Researcher: The target is a ubiquitin-like domain-containing protein from Lactobacillaceae, or possibly one domain of it: MIVEERWIRLELIYQKQSLDLKIRRQMTVAQLDQRLKPLLRQQFGIQTAFQLRLWQRSQKFEGSIGDLAIGDGERLIVELVAN

The starting minibinder has 94 residues: MKKERKFIIKRAKRIELEDGSVLFVYEVEMENGSRIRILVLLSSDGDLIPVYQNLDGNKKVSKKEMDSFEDFLEELEKEYKKVLEERRRRRRRR

The two are predicted to dock like this:
């Protein structure tokens, strides 16, 4: 019996580039944000603050990822944040 | 029962990041010629985030392709947990 999926698949989009991620359901958005910083610096050269936003949804991307009403393959947009 | 690997690792490197996490970067070639970069982000507390990128354009990496790396990633996670265990013991001794 499969009660819970351990992973959720997300697509991370920055400009015209995309990455496919697998994230543990118990991870929080805050944890994901912090962990992605060095990856995004390495891959996209992002050296400033950023936030993640669900593509074309008004729902806030916050809290525990497994508690969000998002489906597998959901799109996340990387938005740079001004100081 | 041995499972044939459907990809060849062409390049591998390890990058230590400024926050103490480790990024393993692999470039693999699938039997069909697709080239995929796998970035495995391992946080200092042991969480693993596998990230996939098709190197032949902006194609998505399919679920089937991602799943084909499962055994490889399990081995990597196990090996990395040993590294974290050793670091923790060293710090506790001082």
């Amino acid at each position: 019996m499969i009660v819970e999926e351990r992973w959720i698949r997300l697509e991370l989009i920055y400009q015209k580039q995309s990455l496919d991620l697998k994230i543990r359901r118990q991870m929080t958005v805050a944890q994901l944000d912090q962990r992605l910083k060095p990856l995004l610096r390495q891959q996209f050269g992002i050296q400033t603050a950023f936030q993640l936003r669900l593509w074309q949804r008004s729902q806030k991307f916050e809290g525990s990822i497994g508690d969000l009403a998002i489906g597998d393959g959901e799109r996340l947009i990387v938005e740079l944040v001004a100081n | 029962m041995k499972k044939e690997r459907k990809f060849i690792i062409k390049r591998a490197k390890r990058i230590e990041l400024e926050d103490g996490s480790v990024l393993f970067v692999y470039e693999v070639e699938m039997e069909n010629g697709s080239r995929i970069r796998i970035l495995v982000l391992l946080s200092s507390d042991g969480d693993l985030i596998p990230v996939y990128q098709n190197l032949d354009g902006n194609k998505k990496v399919s679920k089937k392709e991602m799943d084909s790396f499962e055994d490889f990633l399990e081995e990597l996670e196990k090996e990395y947990k040993k590294v974290l265990e050793e670091r923790r013991r060293r710090r506790r001794r001082r």

Where do they meet?

Modeller: Binder strand 4 pairs with the target backbone at D20 and K22. The binder's sheet covers a target helical face running from R35 to Q43, while its helix lies by target R9, K22 and R24. All structures and binding effects here are predictions and may be mistaken.

Researcher: What about I15K/D47A/Y52I, in the binder's sheet?

Modeller: I15 grazes target Q42, D47 forms a salt bridge with target R35, and Y52 lies against target D20 and K22. The combination is predicted to be helpful and becomes the incumbent, the design that later mutations build on. K15 hydrogen-bonds to Q42, A47 still touches R35, and I52 keeps the backbone bond to D20. No single mutation can be credited.

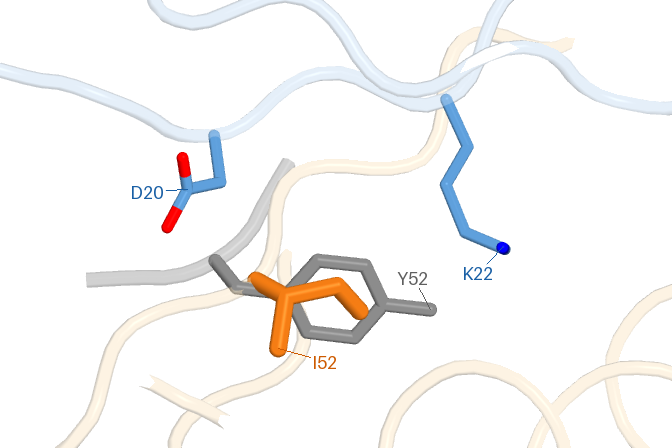
Y52I by target D20 and K22, with the old side chain gray, the new one orange and target residues blue. The close-ups each come from a single predicted structure, whose polar contacts are dashed; only those that persist from model to model count as bonds in the text.

Researcher: And E70D, in the helix?

Modeller: E70 touches target W7 and pairs with target K22. Predicted binding is stronger, so this is carried forward. D70 keeps the salt bridge, perhaps holding it with less flexibility to lose.

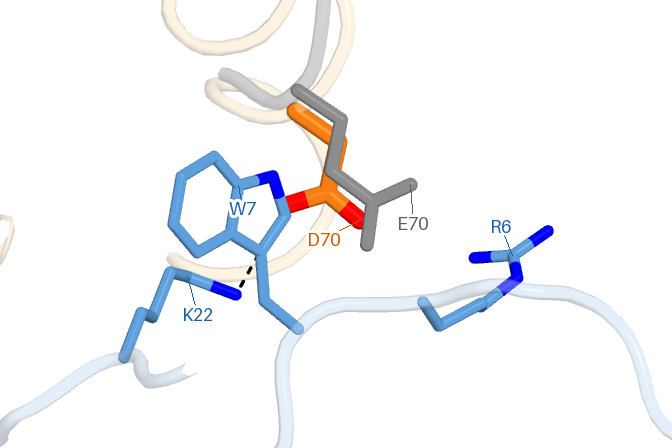
E70D by target R6, W7 and K22.

Researcher: What does I49G/L73K do?

Modeller: I49, on strand 4, rests against target M27 and R35, and helix residue L73 against target W7 and K22. The pair is predicted to be very harmful, so the incumbent stays. Both replacements hardly reach the target, and the binder shifts, probably because it loses hydrophobic support in two places.

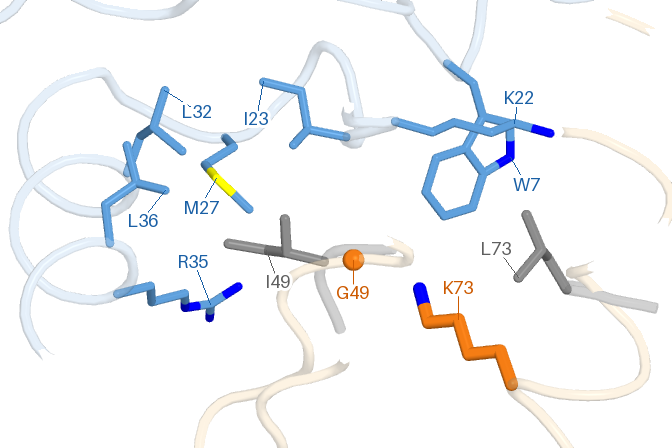
I49G/L73K by target W7, K22, M27 and R35.

Researcher: And K60R/L73M?

Modeller: Loop residue K60 pairs with target E11, close to target R9, while L73 covers target W7 and K22. This is predicted to diminish binding. The salt bridge and packing both survive, so the contacts don't explain it.

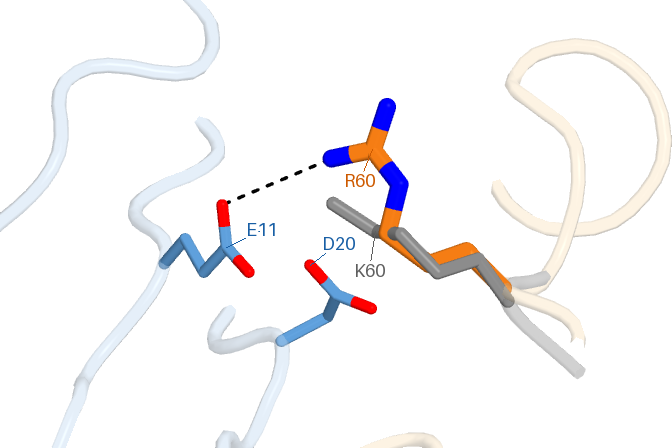
K60R by target E11 and D20.

Researcher: How about M66F/E74D, both in the helix?

Modeller: M66 lies over target R9, D20 and K22, and E74 bonds to target W7 and R24. The design is predicted to be beneficial and becomes the incumbent. Those contacts persist, and F66 adds a backbone hydrogen bond with K22. A rigid ring may suit the long aliphatic stems of arginine and lysine, though D74 could also contribute.

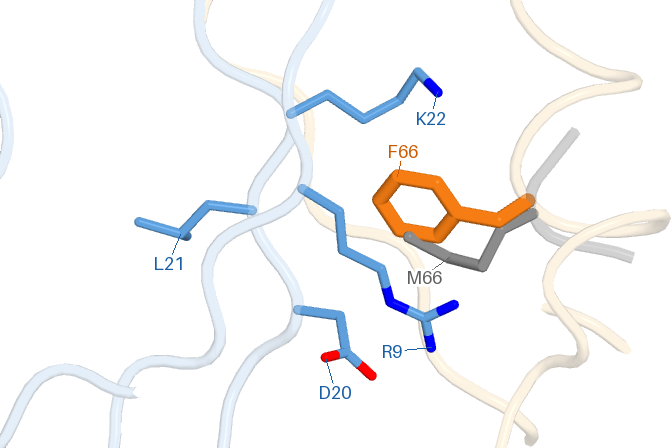
M66F by target R9, D20 and K22.

Researcher: What happens with S43G/E77F?

Modeller: S43, on strand 3, touches target R35, and helix residue E77 forms a salt bridge with target R24. Predicted binding is much weaker. G43 scarcely meets R35, and F77 leans on R24 without balancing its charge. Either loss could matter, and glycine may also loosen the strand.

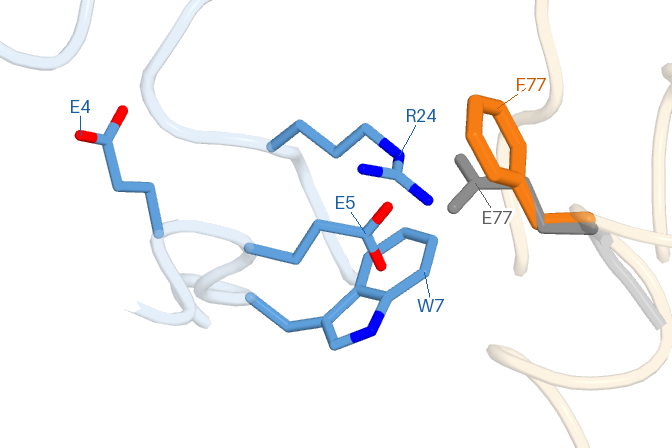
E77F by target W7 and R24.

Researcher: And with L73H/E77T?

Modeller: L73 sits on target W7 and K22, and E77 pairs with target R24. The change is predicted to be deleterious. H73 only brushes K22 and T77 has no lasting contact, suggesting that the helix loses some of its grip.

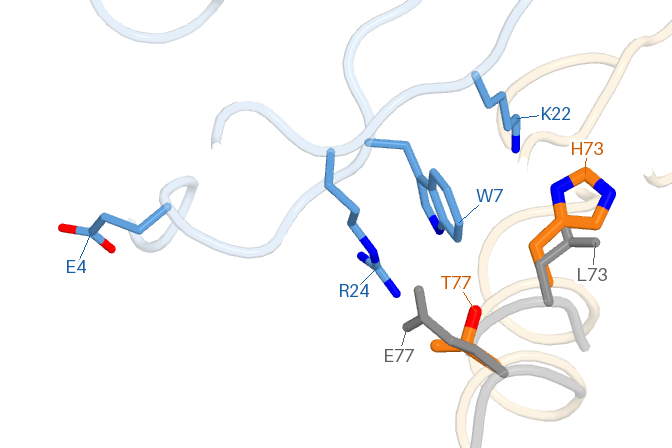
L73H/E77T by target W7, K22 and R24.

Researcher: What about L17P/E77R?

Modeller: L17, on strand 1, touches target P38, while E77 offsets the charge of target R24. This is predicted to diminish binding sharply. P17 loses contact, R77 puts a positive charge beside R24, and binder E18 loses its salt bridge to target R41. Repulsion and strand distortion are both plausible causes.

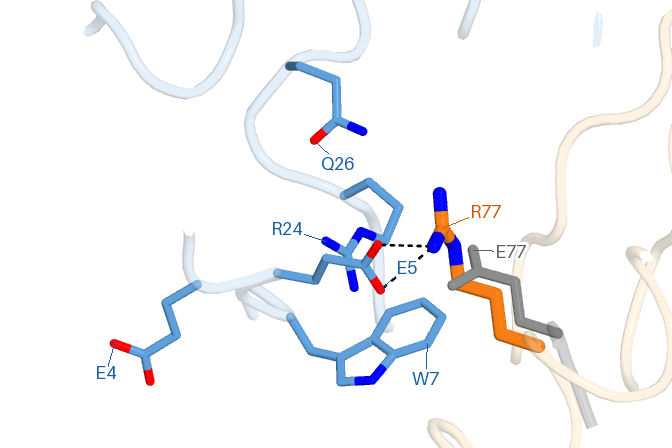
E77R by target W7 and R24.

Researcher: How does V51D/I52L/L73Q fare?

Modeller: On strand 4, V51 touches target L19 and I52 pairs with the backbone of target D20; L73 covers target W7 and K22. The trio is predicted to be highly deleterious. No reliable bound arrangement emerges, so the new contacts are unknown. Polar groups at two hydrophobic contacts may be responsible.

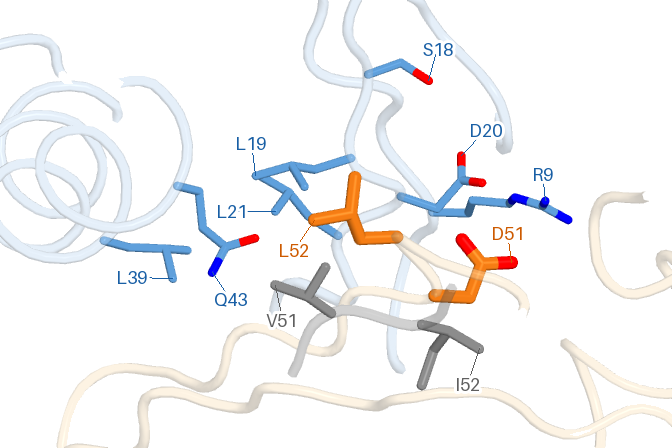
V51D/I52L laid onto the earlier design's pose, by target L19, D20 and L21.

Researcher: And D70N?

Modeller: D70 touches target W7 and forms a salt bridge with target K22. The mutation is predicted to be neutral, and the incumbent keeps D70. N70 still touches W7 and hydrogen-bonds to K22, so an uncharged polar partner seems sufficient here.

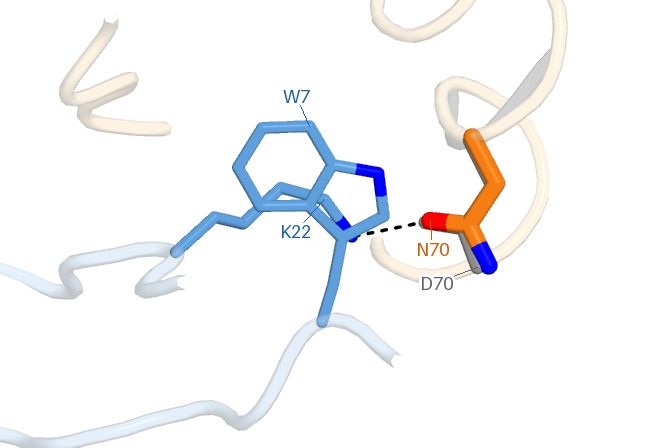
D70N by target W7 and K22.

Researcher: What does L41Y/D67R do?

Modeller: L41, on strand 3, touches target L39, and helix residue D67 barely reaches target K22. The pair is predicted to boost binding and joins the incumbent. Y41 spreads over target P38, L39 and Q42 and hydrogen-bonds to target Q42 and Q43, while R67 forms a salt bridge with target E5. Tyrosine's ring and hydroxyl seem suited to this partly polar patch, but either mutation could supply the gain.

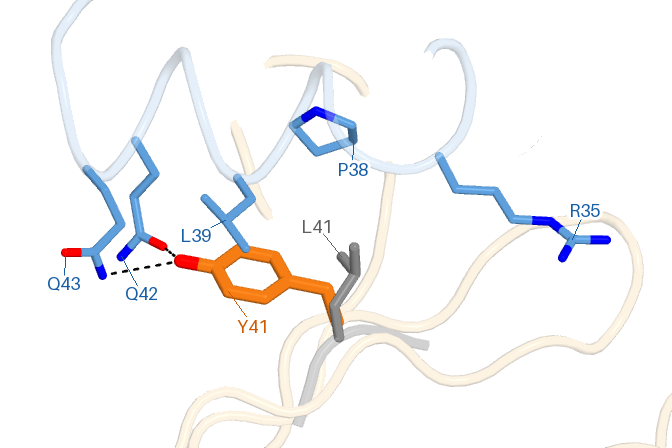
L41Y by target P38, L39, Q42 and Q43.

Researcher: What about K15P?

Modeller: K15, on strand 1, now only grazes target Q42. Predicted binding is far weaker. P15 makes no stable contact, binder E18 loses target R41, and binder I49 loses target I23 and M27. Proline lacks a backbone amide hydrogen, so it probably distorts the sheet that positions these residues.

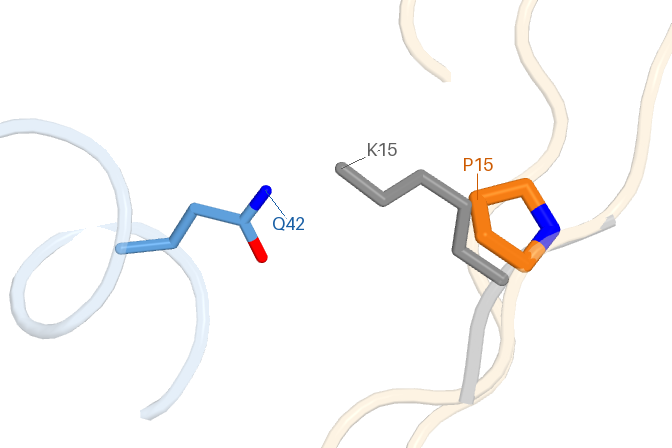
K15P by target Q42.

Researcher: And L17F/F69Q?

Modeller: L17 now rests on target Q42, and helix residue F69 just brushes target K22. The design is predicted to be very harmful. F17 hardly touches Q42, Q69 has no lasting contact, and binder E18 again loses target R41. The bulkier ring may fit poorly, or F69 may support the binder's own fold.

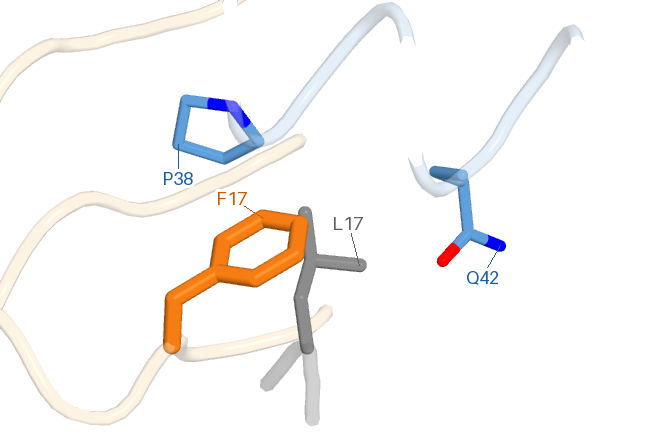
L17F by target P38 and Q42.

Researcher: How about D71N, in the helix?

Modeller: D71 forms a salt bridge with target R6. The swap is predicted to be harmless but no improvement, so D71 stays. N71 hydrogen-bonds to R6, which apparently compensates.

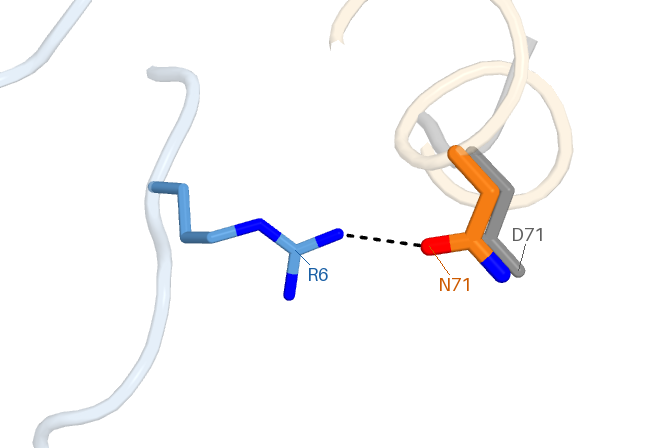
D71N by target R6.

Researcher: What happens with L73D?

Modeller: L73 lies against target W7 and K22. This mutation alone is predicted to diminish binding greatly. D73 touches both and even gains a salt bridge to K22, but binder D70 ends up near the like-charged target E5. Stripping water from a carboxylate beside tryptophan likely costs more than the bridge repays.

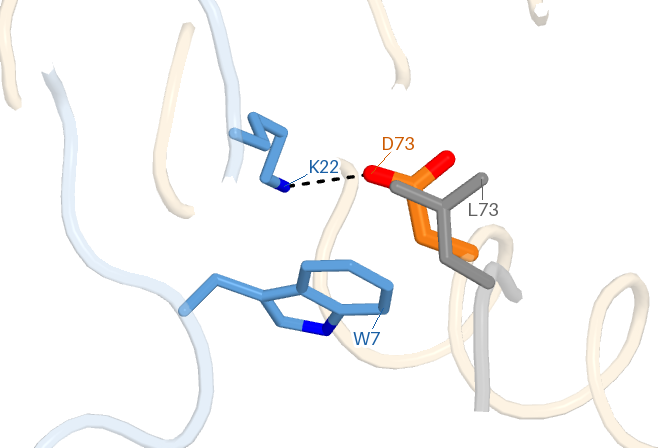
L73D by target W7 and K22.

Researcher: And with S43N/S62E/E77D?

Modeller: S43 touches target R35, loop residue S62 has a backbone hydrogen bond with target R9, and E77 pairs with target R24. Predicted binding is much weaker. The binder cannot be placed with confidence, so contacts cannot identify the cause.

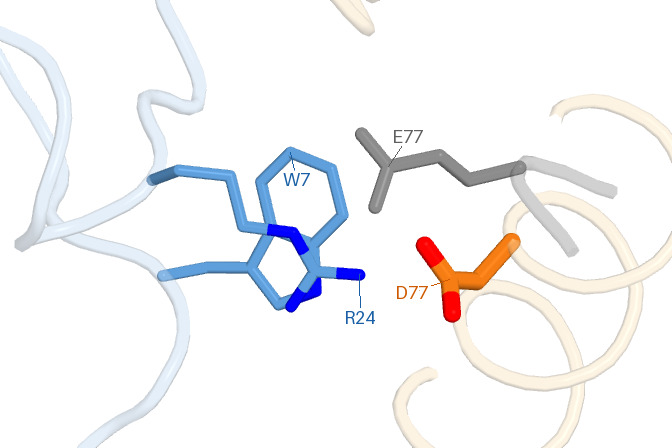
E77D laid onto the earlier design's pose, by target W7 and R24.

Researcher: What about N54A/D70N?

Modeller: N54, on strand 4, has no persistent target contact, while D70 meets target W7 and K22. The pair is predicted to be harmful. A54 makes no lasting contact either, and N70 keeps both partners and adds a hydrogen bond to target E5. Since D70N alone looks neutral in an earlier incumbent, N54A is the likelier cause, though the contacts don't show why.

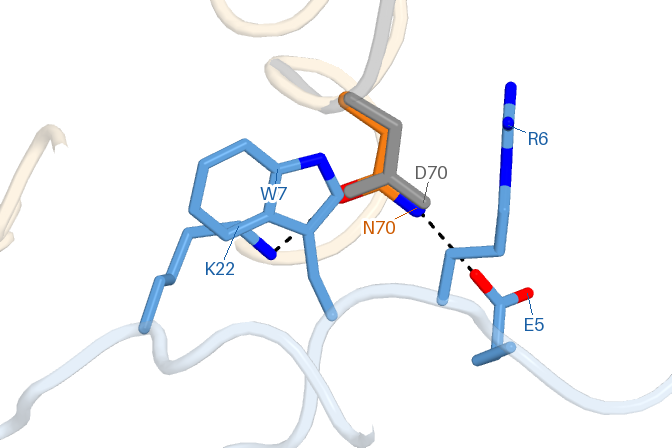
D70N by target E5, W7 and K22.

Researcher: How does L48M/F66Q fare?

Modeller: L48, on strand 4, skims target W7 and M27, and F66 covers target R9 and K22. The design is predicted to be strongly deleterious. M48 settles against W7, but Q66 only grazes target D72, and binder R67 loses target E5. Removing the ring plausibly unseats this part of the helix, although its effect isn't isolated.

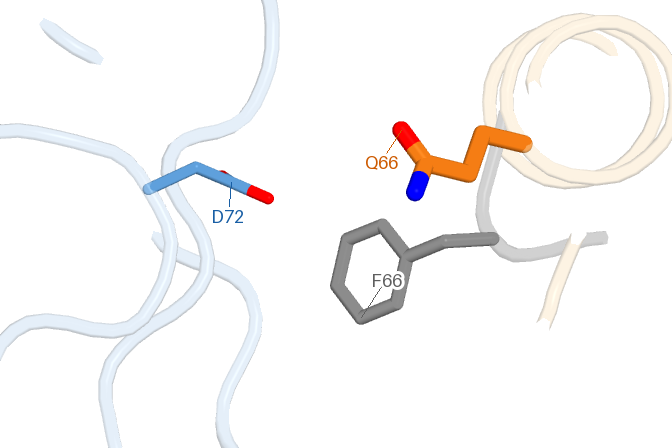
F66Q by target D72, with the old binder laid onto the new pose.

Researcher: Which design is best overall?

Modeller: The incumbent, carrying I15K/L41Y/D47A/Y52I/M66F/D67R/E70D/E74D. Its predicted binding is far stronger than the starting design's, and its interface is modelled with confidence: MKKERKFIIKRAKRKELEDGSVLFVYEVEMENGSRIRILVYLSSDGALIPVIQNLDGNKKVSKKEFRSFDDFLDELEKEYKKVLEERRRRRRRR

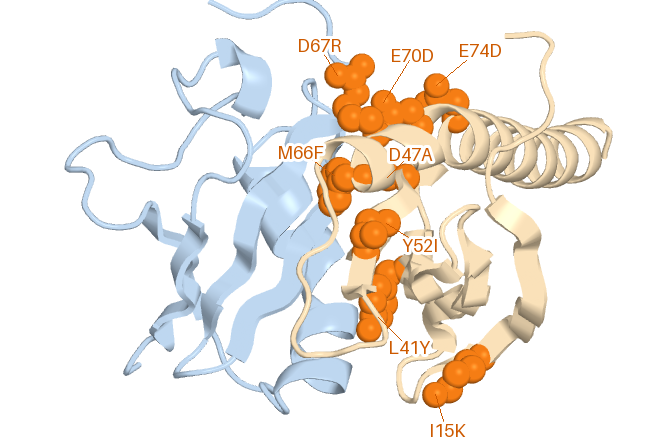
The final complex, with the target pale blue, the binder pale orange and side chains that differ from the start as orange spheres.

Researcher: So what does this target want from a binder?

Modeller: The predictions favor a strand that pairs with the backbone of target K22 and D20 through binder P50 and I52, with hydrophobic side chains at binder positions 49 and 51. Against the target's helical face, they favor a sheet offering tyrosine at 41 and an acidic loop residue at 18, for target R41.

On the binder's helix, they favor leucine at 73 against target W7 and a large hydrophobic residue at 66. Around these sit complementary charges: binder E77 and D74 for target R24, and binder R67 for target E5. Short polar side chains suit binder positions 70 and 71, where either charge alone seems dispensable.

They disfavor proline in strand 1, glycine at 43 or 49, polar residues at 51, 66 or 73, and replacing E77. Many of these preferences rest on combined mutations, so the clearest warnings are the single changes K15P and L73D.